# Swapping nanobody side chains against a Micromonospora CBM2 protein

The surface this nanobody covered was part strand and part loop. The strands presented threonines, an arginine, a leucine and a cysteine, while the loops added a tyrosine, a proline and a run of mostly small residues near the end of the chain. This patch belonged to the target, a CBM2 domain-containing protein from Micromonospora.

Target sequence: MSATDTGEVAVSYKVLNEDGSSFRARLVVSNGSGESTDWRVELRFTGDVTGISASSGPGVSVTIKDRGWYLLSGTRPLDAGSQQTVQLRFSRTGGGEYPTLCTINGSACAVG

Starting nanobody: EVQLVESGGGLVQAGGSLRLSCVASGITLRTSPVAWYRQPPGNERDWVATIYKDDIIYADSVKGRFTVSRDNAKNTLYLQMNSLEPEDTATYYCWDQRRAIWGQGTLVTVSS

The predicted pose of the binder on its target:
Amino acid sequence: MSATDTGEVAVSYKVLNEDGSSFRARLVVSNGSGESTDWRVELRFTGDVTGISASSGPGVSVTIKDRGWYLLSGTRPLDAGSQQTVQLRFSRTGGGEYPTLCTINGSACAVG
Amino acid sequence: EVQLVESGGGLVQAGGSLRLSCVASGITLRTSPVAWYRQPPGNERDWVATIYKDDIIYADSVKGRFTVSRDNAKNTLYLQMNSLEPEDTATYYCWDQRRAIWGQGTLVTVSS
């Protein structure tokens, strides 16, 4: 069942650099909703991504659902009108750097 | 300049089939995760399926009824929709994940 959008929270995902066994990406979560809100990002990769690490100054939590399937959330609500940047590092065995699914609170990851 | 143009939408009776096309210019589709989303009237956009390289994943609600394919020579993404139900009524969008760019959409109406 599709998750419903909880407001104007948006996220962008950009690949920063890569080598043969790892790559780095930046996730920017933007809260345009007018109220403080929680955020949750789902990233699913097909078979090539084997591990993740994430860091963010305000704090970020990662739940591993399965190999290549990650849920990220802030450890605090994101203030209205604010952004949170999450630095991501992935390990991999193949060549894919982009998730096959990226959602923010159940909606497509959009340019934030 | 990157553009995505959807076509093939129309009116179809329940149980029928349609094939949607998404023609890309300014990019090579094979190098990006490209997805179909749909927006039912009055609702948020819901993820339908994504293709990246040779891997395809589908939302549970369309598995077995919808098939994604790509023609690299025509730089075109297809969505074959079979066994259509009124709940499949929506505007269907093509989305390039790397550039976060949407097409303009093509309307599919499934009548009972």

Residues are numbered sequentially along each chain, not by an antibody scheme, and CDR1 to CDR3 are the nanobody's variable loops. A script chose the swaps, making each mutant from the best design so far. However believable they seem, the structures and binding effects described here were computed, not measured.

## V34I

The first swap lengthened binder V34, in CDR1, by one carbon. The valine's contacts were unknown, because the starting design could not be placed reliably on the target.

Predicted affinity increased, and V34I was kept. I34 made no consistent contact with the target, so it may have acted indirectly, perhaps by settling CDR1.

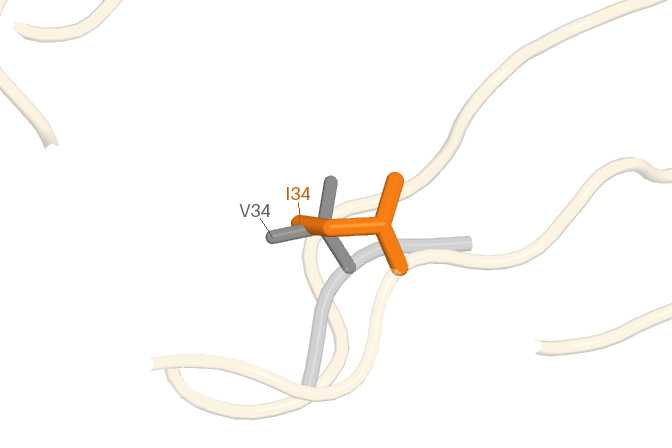
V34I, with no target residue near enough to draw; close-ups show the old side chain in gray, the new one in orange and target residues in blue. These views use one predicted model apiece and draw its polar contacts as dashes; the text goes by what most predictions agree on, which may be fewer bonds.

## P33A

Next door in CDR1, binder P33 rested against target Y98. Swapping it for alanine was computed to be unfavorable, and the proline stayed.

The mutant had no dependable position on the target. In this version of the binder, the proline ring may have helped through its contact or by stiffening the loop.

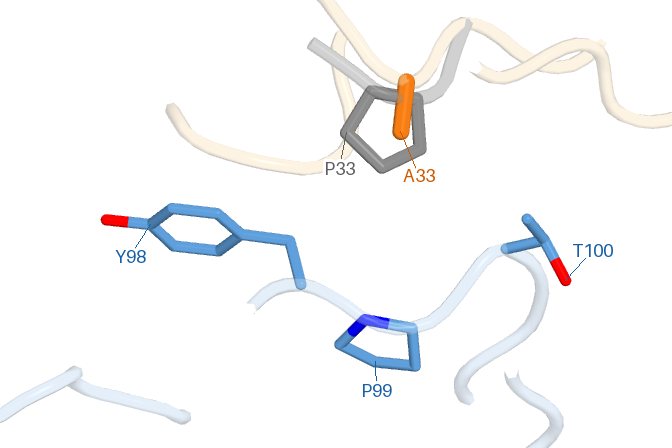
P33A overlaid on the earlier pose, with target Y98, P99 and T100.

## P33N and K53S

Binder P33, lying against target Y98, became asparagine, while K53 in CDR2, which grazed target G95 and G96, became serine. The pair brought a large predicted loss and was dropped.

No reliable complex emerged. Either the missing ring or the shorter reach at position 53 could have been responsible.

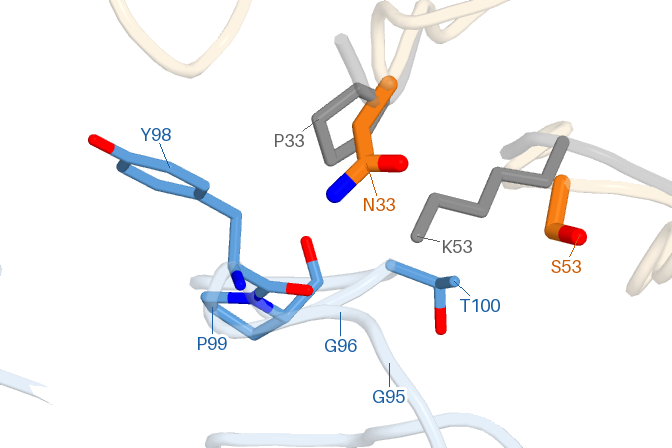
P33N and K53S on the earlier pose, with target G95, G96 and Y98 to T100.

## T50N

Binder T50, in CDR2, sat against target T100 and hydrogen-bonded to its backbone. With asparagine there, predicted binding was weaker, so threonine remained.

The mutant's placement was uncertain. Asparagine can also form hydrogen bonds, which suggests that threonine's compact, branched shape mattered.

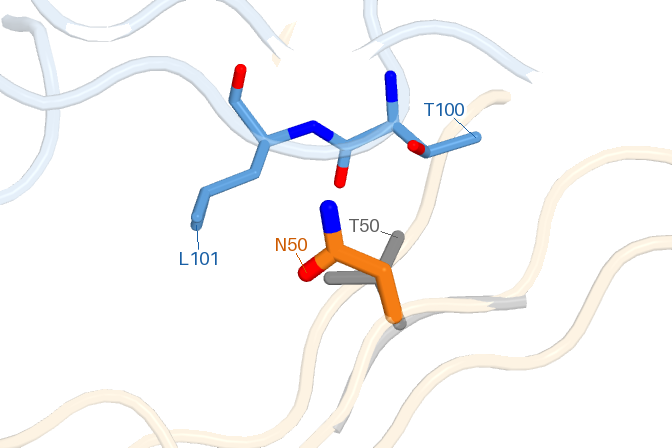
T50N on the earlier pose, beside target T100 and L101.

## Y52K

Lysine replaced binder Y52, a CDR2 residue that lay across target G96, Y98 and T100. Predicted affinity decreased, and the swap was discarded.

The new contacts could not be trusted. A flexible, charged chain was probably a poor substitute for tyrosine's broad ring and polar tip.

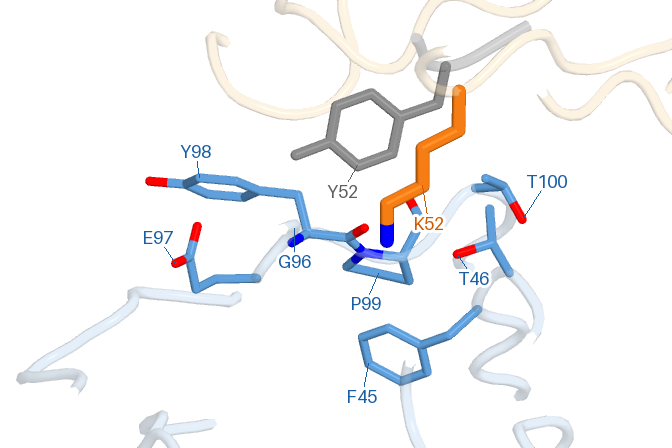
Y52K on the earlier pose, among target residues including T46, G96, Y98 and T100.

## P33F

This mutant put phenylalanine in place of binder P33, the neighbor of target Y98. It was computed to be strongly unfavorable and was not kept.

Although aromatic rings can stack, no convincing complex formed. The bulky side chain may have lacked room.

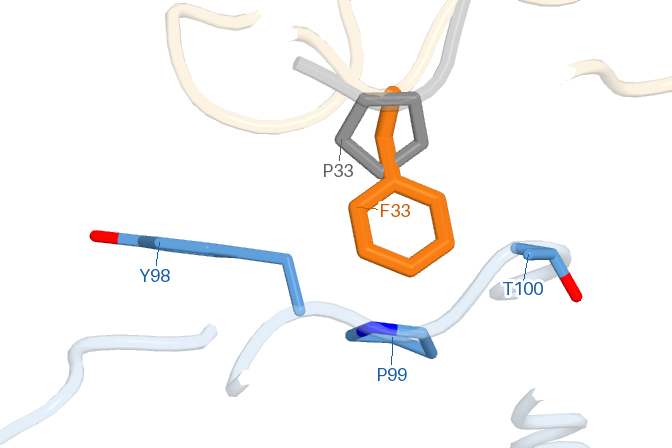
P33F on the earlier pose, with target Y98, P99 and T100.

## Y52N

Binder Y52, spanning target G96, Y98 and T100, was shortened to asparagine. Predicted binding was much weaker, and the tyrosine stayed.

The mutant could not be positioned with confidence. A small amide presumably could not cover the same stretch of surface.

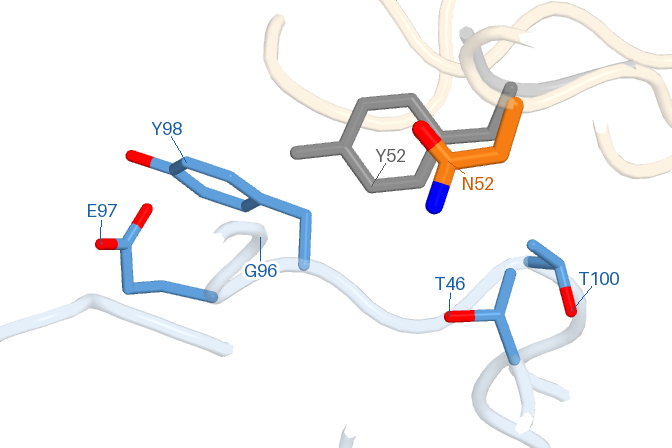
Y52N on the earlier pose, near target T46, G96, E97, Y98 and T100.

## D55E and I57V

Two conservative swaps came together in CDR2. Binder D55, touching target T46, grew to glutamate, and binder I57, against target R44 and T100, shrank to valine. Predicted affinity was essentially unchanged, and neither was adopted.

E55 still met T46 but sat near the like charge of target D48, while V57 only brushed R44 and T100. These changes may have been minor, or may have offset some unseen benefit.

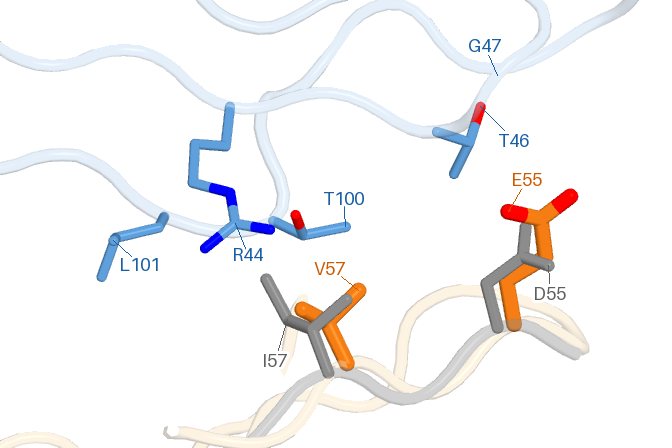
D55E and I57V, with target R44, T46, G47, T100 and L101.

## W95D and Q97I

In CDR3, binder W95 became aspartate and Q97 became isoleucine. The tryptophan had covered target A108 and C109, while the glutamine had touched target P99 and hydrogen-bonded to the backbone of P99 and C102. Predicted affinity decreased sharply, and both swaps were dropped.

There was no reliable complex to inspect. Aspartate lacks a broad nonpolar face and isoleucine's side chain cannot hydrogen-bond, so either could have caused the loss.

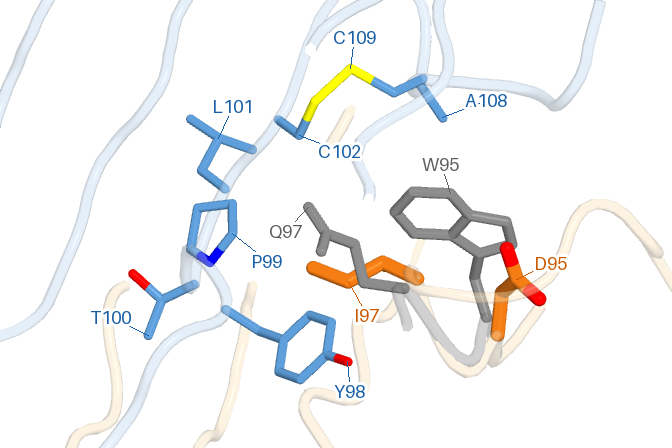
W95D and Q97I on the earlier pose, with target Y98 to C102, A108 and C109.

## T50I

Isoleucine took the place of binder T50, which contacted target T100 and bonded to its backbone. The result was a large predicted loss, leaving threonine in place.

The mutant's position was doubtful. Isoleucine is branched like threonine but larger and without a hydroxyl, so this site may have needed both small size and polarity.

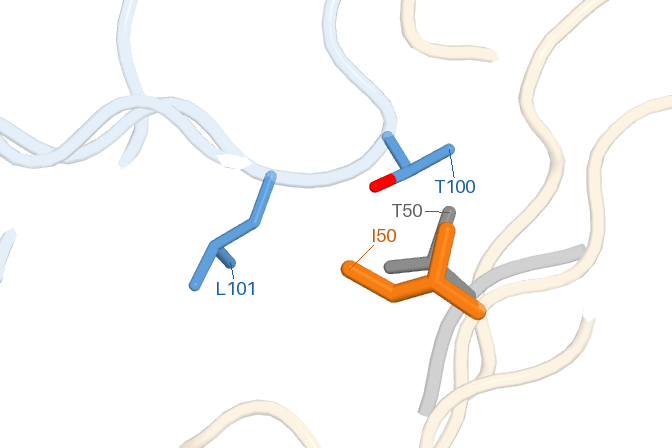
T50I beside target T100 and L101.

## A100R

Binder A100, a CDR3 residue in glancing contact with target V111, became arginine. This was computed to be highly unfavorable, and the alanine was retained.

No clear binding arrangement emerged. A long, charged side chain may have fitted poorly beside the nonpolar valine.

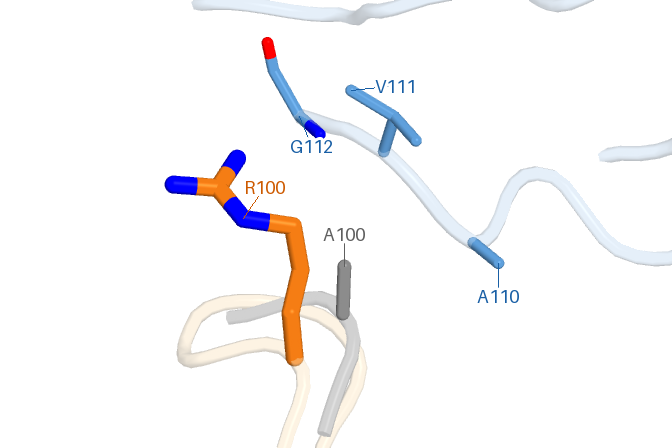
A100R with target A110, V111 and G112.

## K53R

Binder K53, which only skimmed target G95 and G96, was swapped for arginine. Predicted binding was stronger, and K53R joined V34I in the best design so far.

R53 settled against target G95. The charge was unchanged, so the benefit may have come from arginine's flat end group, which suits the exposed backbone of a glycine.

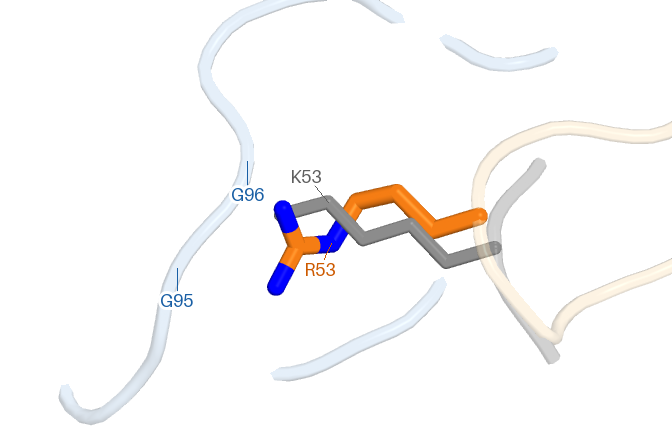
K53R with target G95 and G96.

## T50E and Y52N

Binder T50, bonded to the backbone of target T100, became glutamate, and binder Y52, across target G96, Y98 and T100, became asparagine. A large predicted loss followed, and the pair was set aside.

The mutant had no trustworthy placement. Y52N alone had already been very costly, so this said little about glutamate at position 50.

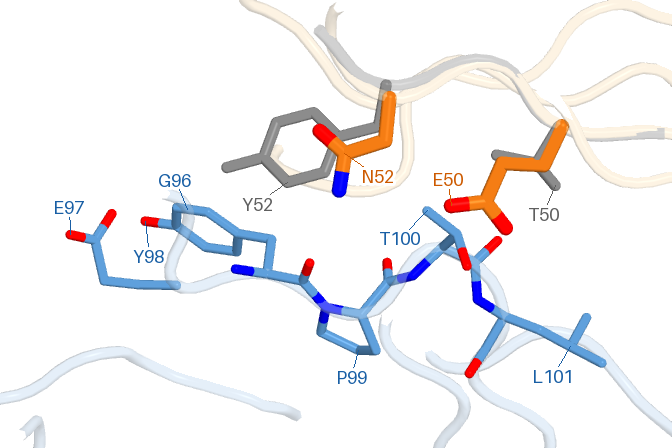
T50E and Y52N on the earlier pose, with target G96 to L101.

## R98H

Binder R98, in CDR3, leaned on target Y98 and hydrogen-bonded to it. When it became histidine, predicted affinity increased greatly, and the swap was carried forward.

H98 lay against target V111 and G112 and hydrogen-bonded to the V111 backbone. Other contacts shifted too: binder P33 traded target Y98 for T100, binder W95 gained target A110, and binder Q97 gained target L101. Meanwhile, binder T50 lost its backbone hydrogen bond and Y52 left target G96. The shorter side chain probably let CDR3 fit more closely against the end of the target chain, outweighing those losses.

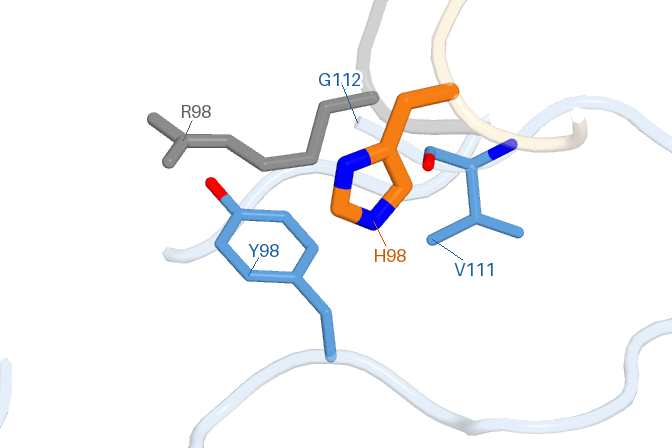
R98H with target Y98, V111 and G112.

## P33A and Y58F

Binder P33, now against target T100, became alanine, and Y58 in CDR2, lightly touching target R44, became phenylalanine. The combination was computed to be favorable and became the best design so far.

A33 just grazed target P99 and T100, and F58 had no lasting target contact. Binder Y52 and H98 gained contact with target Y98, binder Q97 added a hydrogen bond to the backbone of target T100, and binder I57 lost a contact with target T46.

A smaller residue at 33 may have let its neighbors move in. Yet P33A alone had earlier brought a predicted loss, so the gain could reflect Y58F, the swaps adopted in between, or both.

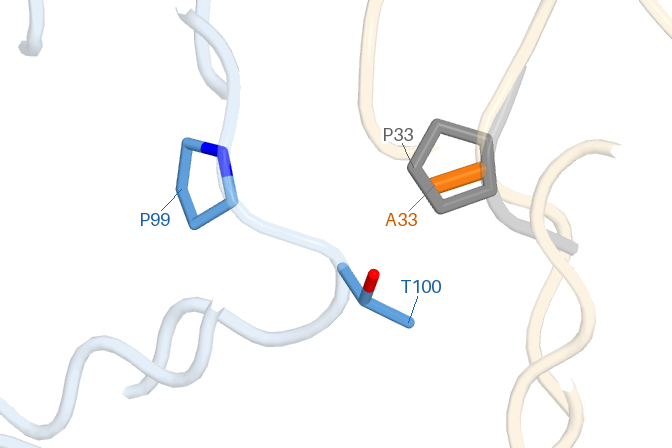
P33A with target P99 and T100.

## Y52F

This swap removed only the hydroxyl from binder Y52, which rested on target Y98 and T100. Predicted binding was far weaker, and tyrosine was kept.

The mutant could not be placed reliably, so a ring alone was apparently insufficient. The tyrosine's contacts included no hydrogen bond to the target and did not explain why the hydroxyl mattered.

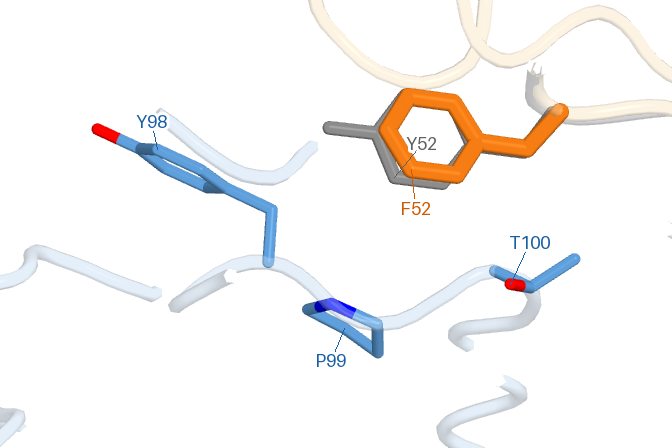
Y52F on the earlier pose, with target Y98, P99 and T100.

## D55G

Binder D55, which by now both touched and hydrogen-bonded to target T46, was cut back to glycine. Predicted affinity decreased steeply, and the swap was rejected.

The nanobody adopted a different pose, in which G55 had no persistent target contact. Losing the link to T46, loosening CDR2, or both may have undone the earlier arrangement.

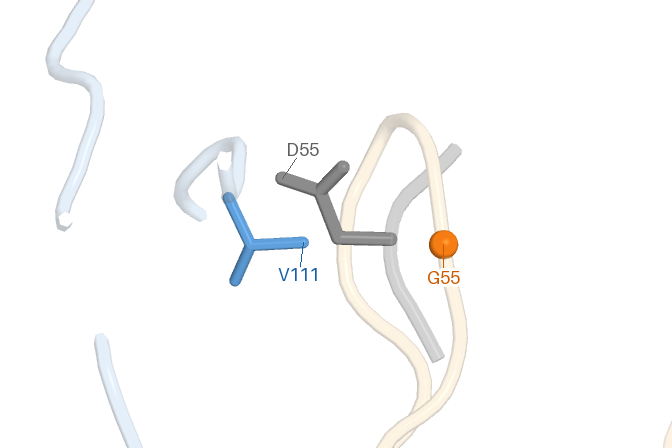
D55G, with the old binder overlaid on the new pose and target V111 drawn.

## V34I, K53R, R98H, P33A and Y58F together

The best design overall carried these five swaps. Its predicted binding was much stronger than that of the starting nanobody, and its interface was modelled with confidence.

Final nanobody: EVQLVESGGGLVQAGGSLRLSCVASGITLRTSAIAWYRQPPGNERDWVATIYRDDIIFADSVKGRFTVSRDNAKNTLYLQMNSLEPEDTATYYCWDQHRAIWGQGTLVTVSS

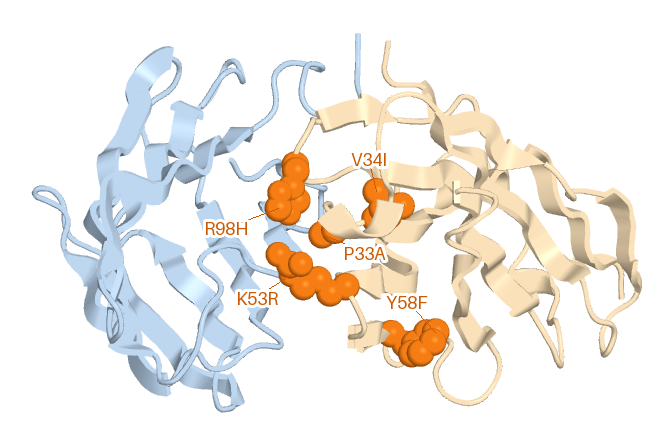
The whole final complex, with the target in pale blue, the binder in pale orange and side chains that differ from the start as orange spheres.

## What this target wants from a binder

The predictions favored a CDR3 fitted closely to the target's last strand and tail. Binder Q97 hydrogen-bonded to the backbone of target P99, T100, C102 and V111, while W95 laid a broad ring over target A108 to A110, though these two were only swapped together. At binder position 98, histidine was strongly preferred to arginine and ended up touching target Y98 and V111. Framework aromatics, never varied, completed the cover: binder Y37 and W102 on target A108, and W47 on target L101.

In CDR2, the predictions favored a compact threonine at 50 against target T100, a tyrosine with its hydroxyl at 52 across target Y98 and T100, and arginine over lysine at 53. Aspartate at 55 met target T46 and isoleucine at 57 met target R44 and T100, with glutamate and valine tolerated as a pair. In CDR1, isoleucine was preferred at 34, and the better designs had a small residue at 33, proline or alanine depending on the other swaps.

The choices to avoid, by these predictions, were phenylalanine at binder position 33, arginine at 100, larger side chains at 50, glycine at 55, replacing W95 and Q97 with aspartate and isoleucine, and every tested substitute for Y52.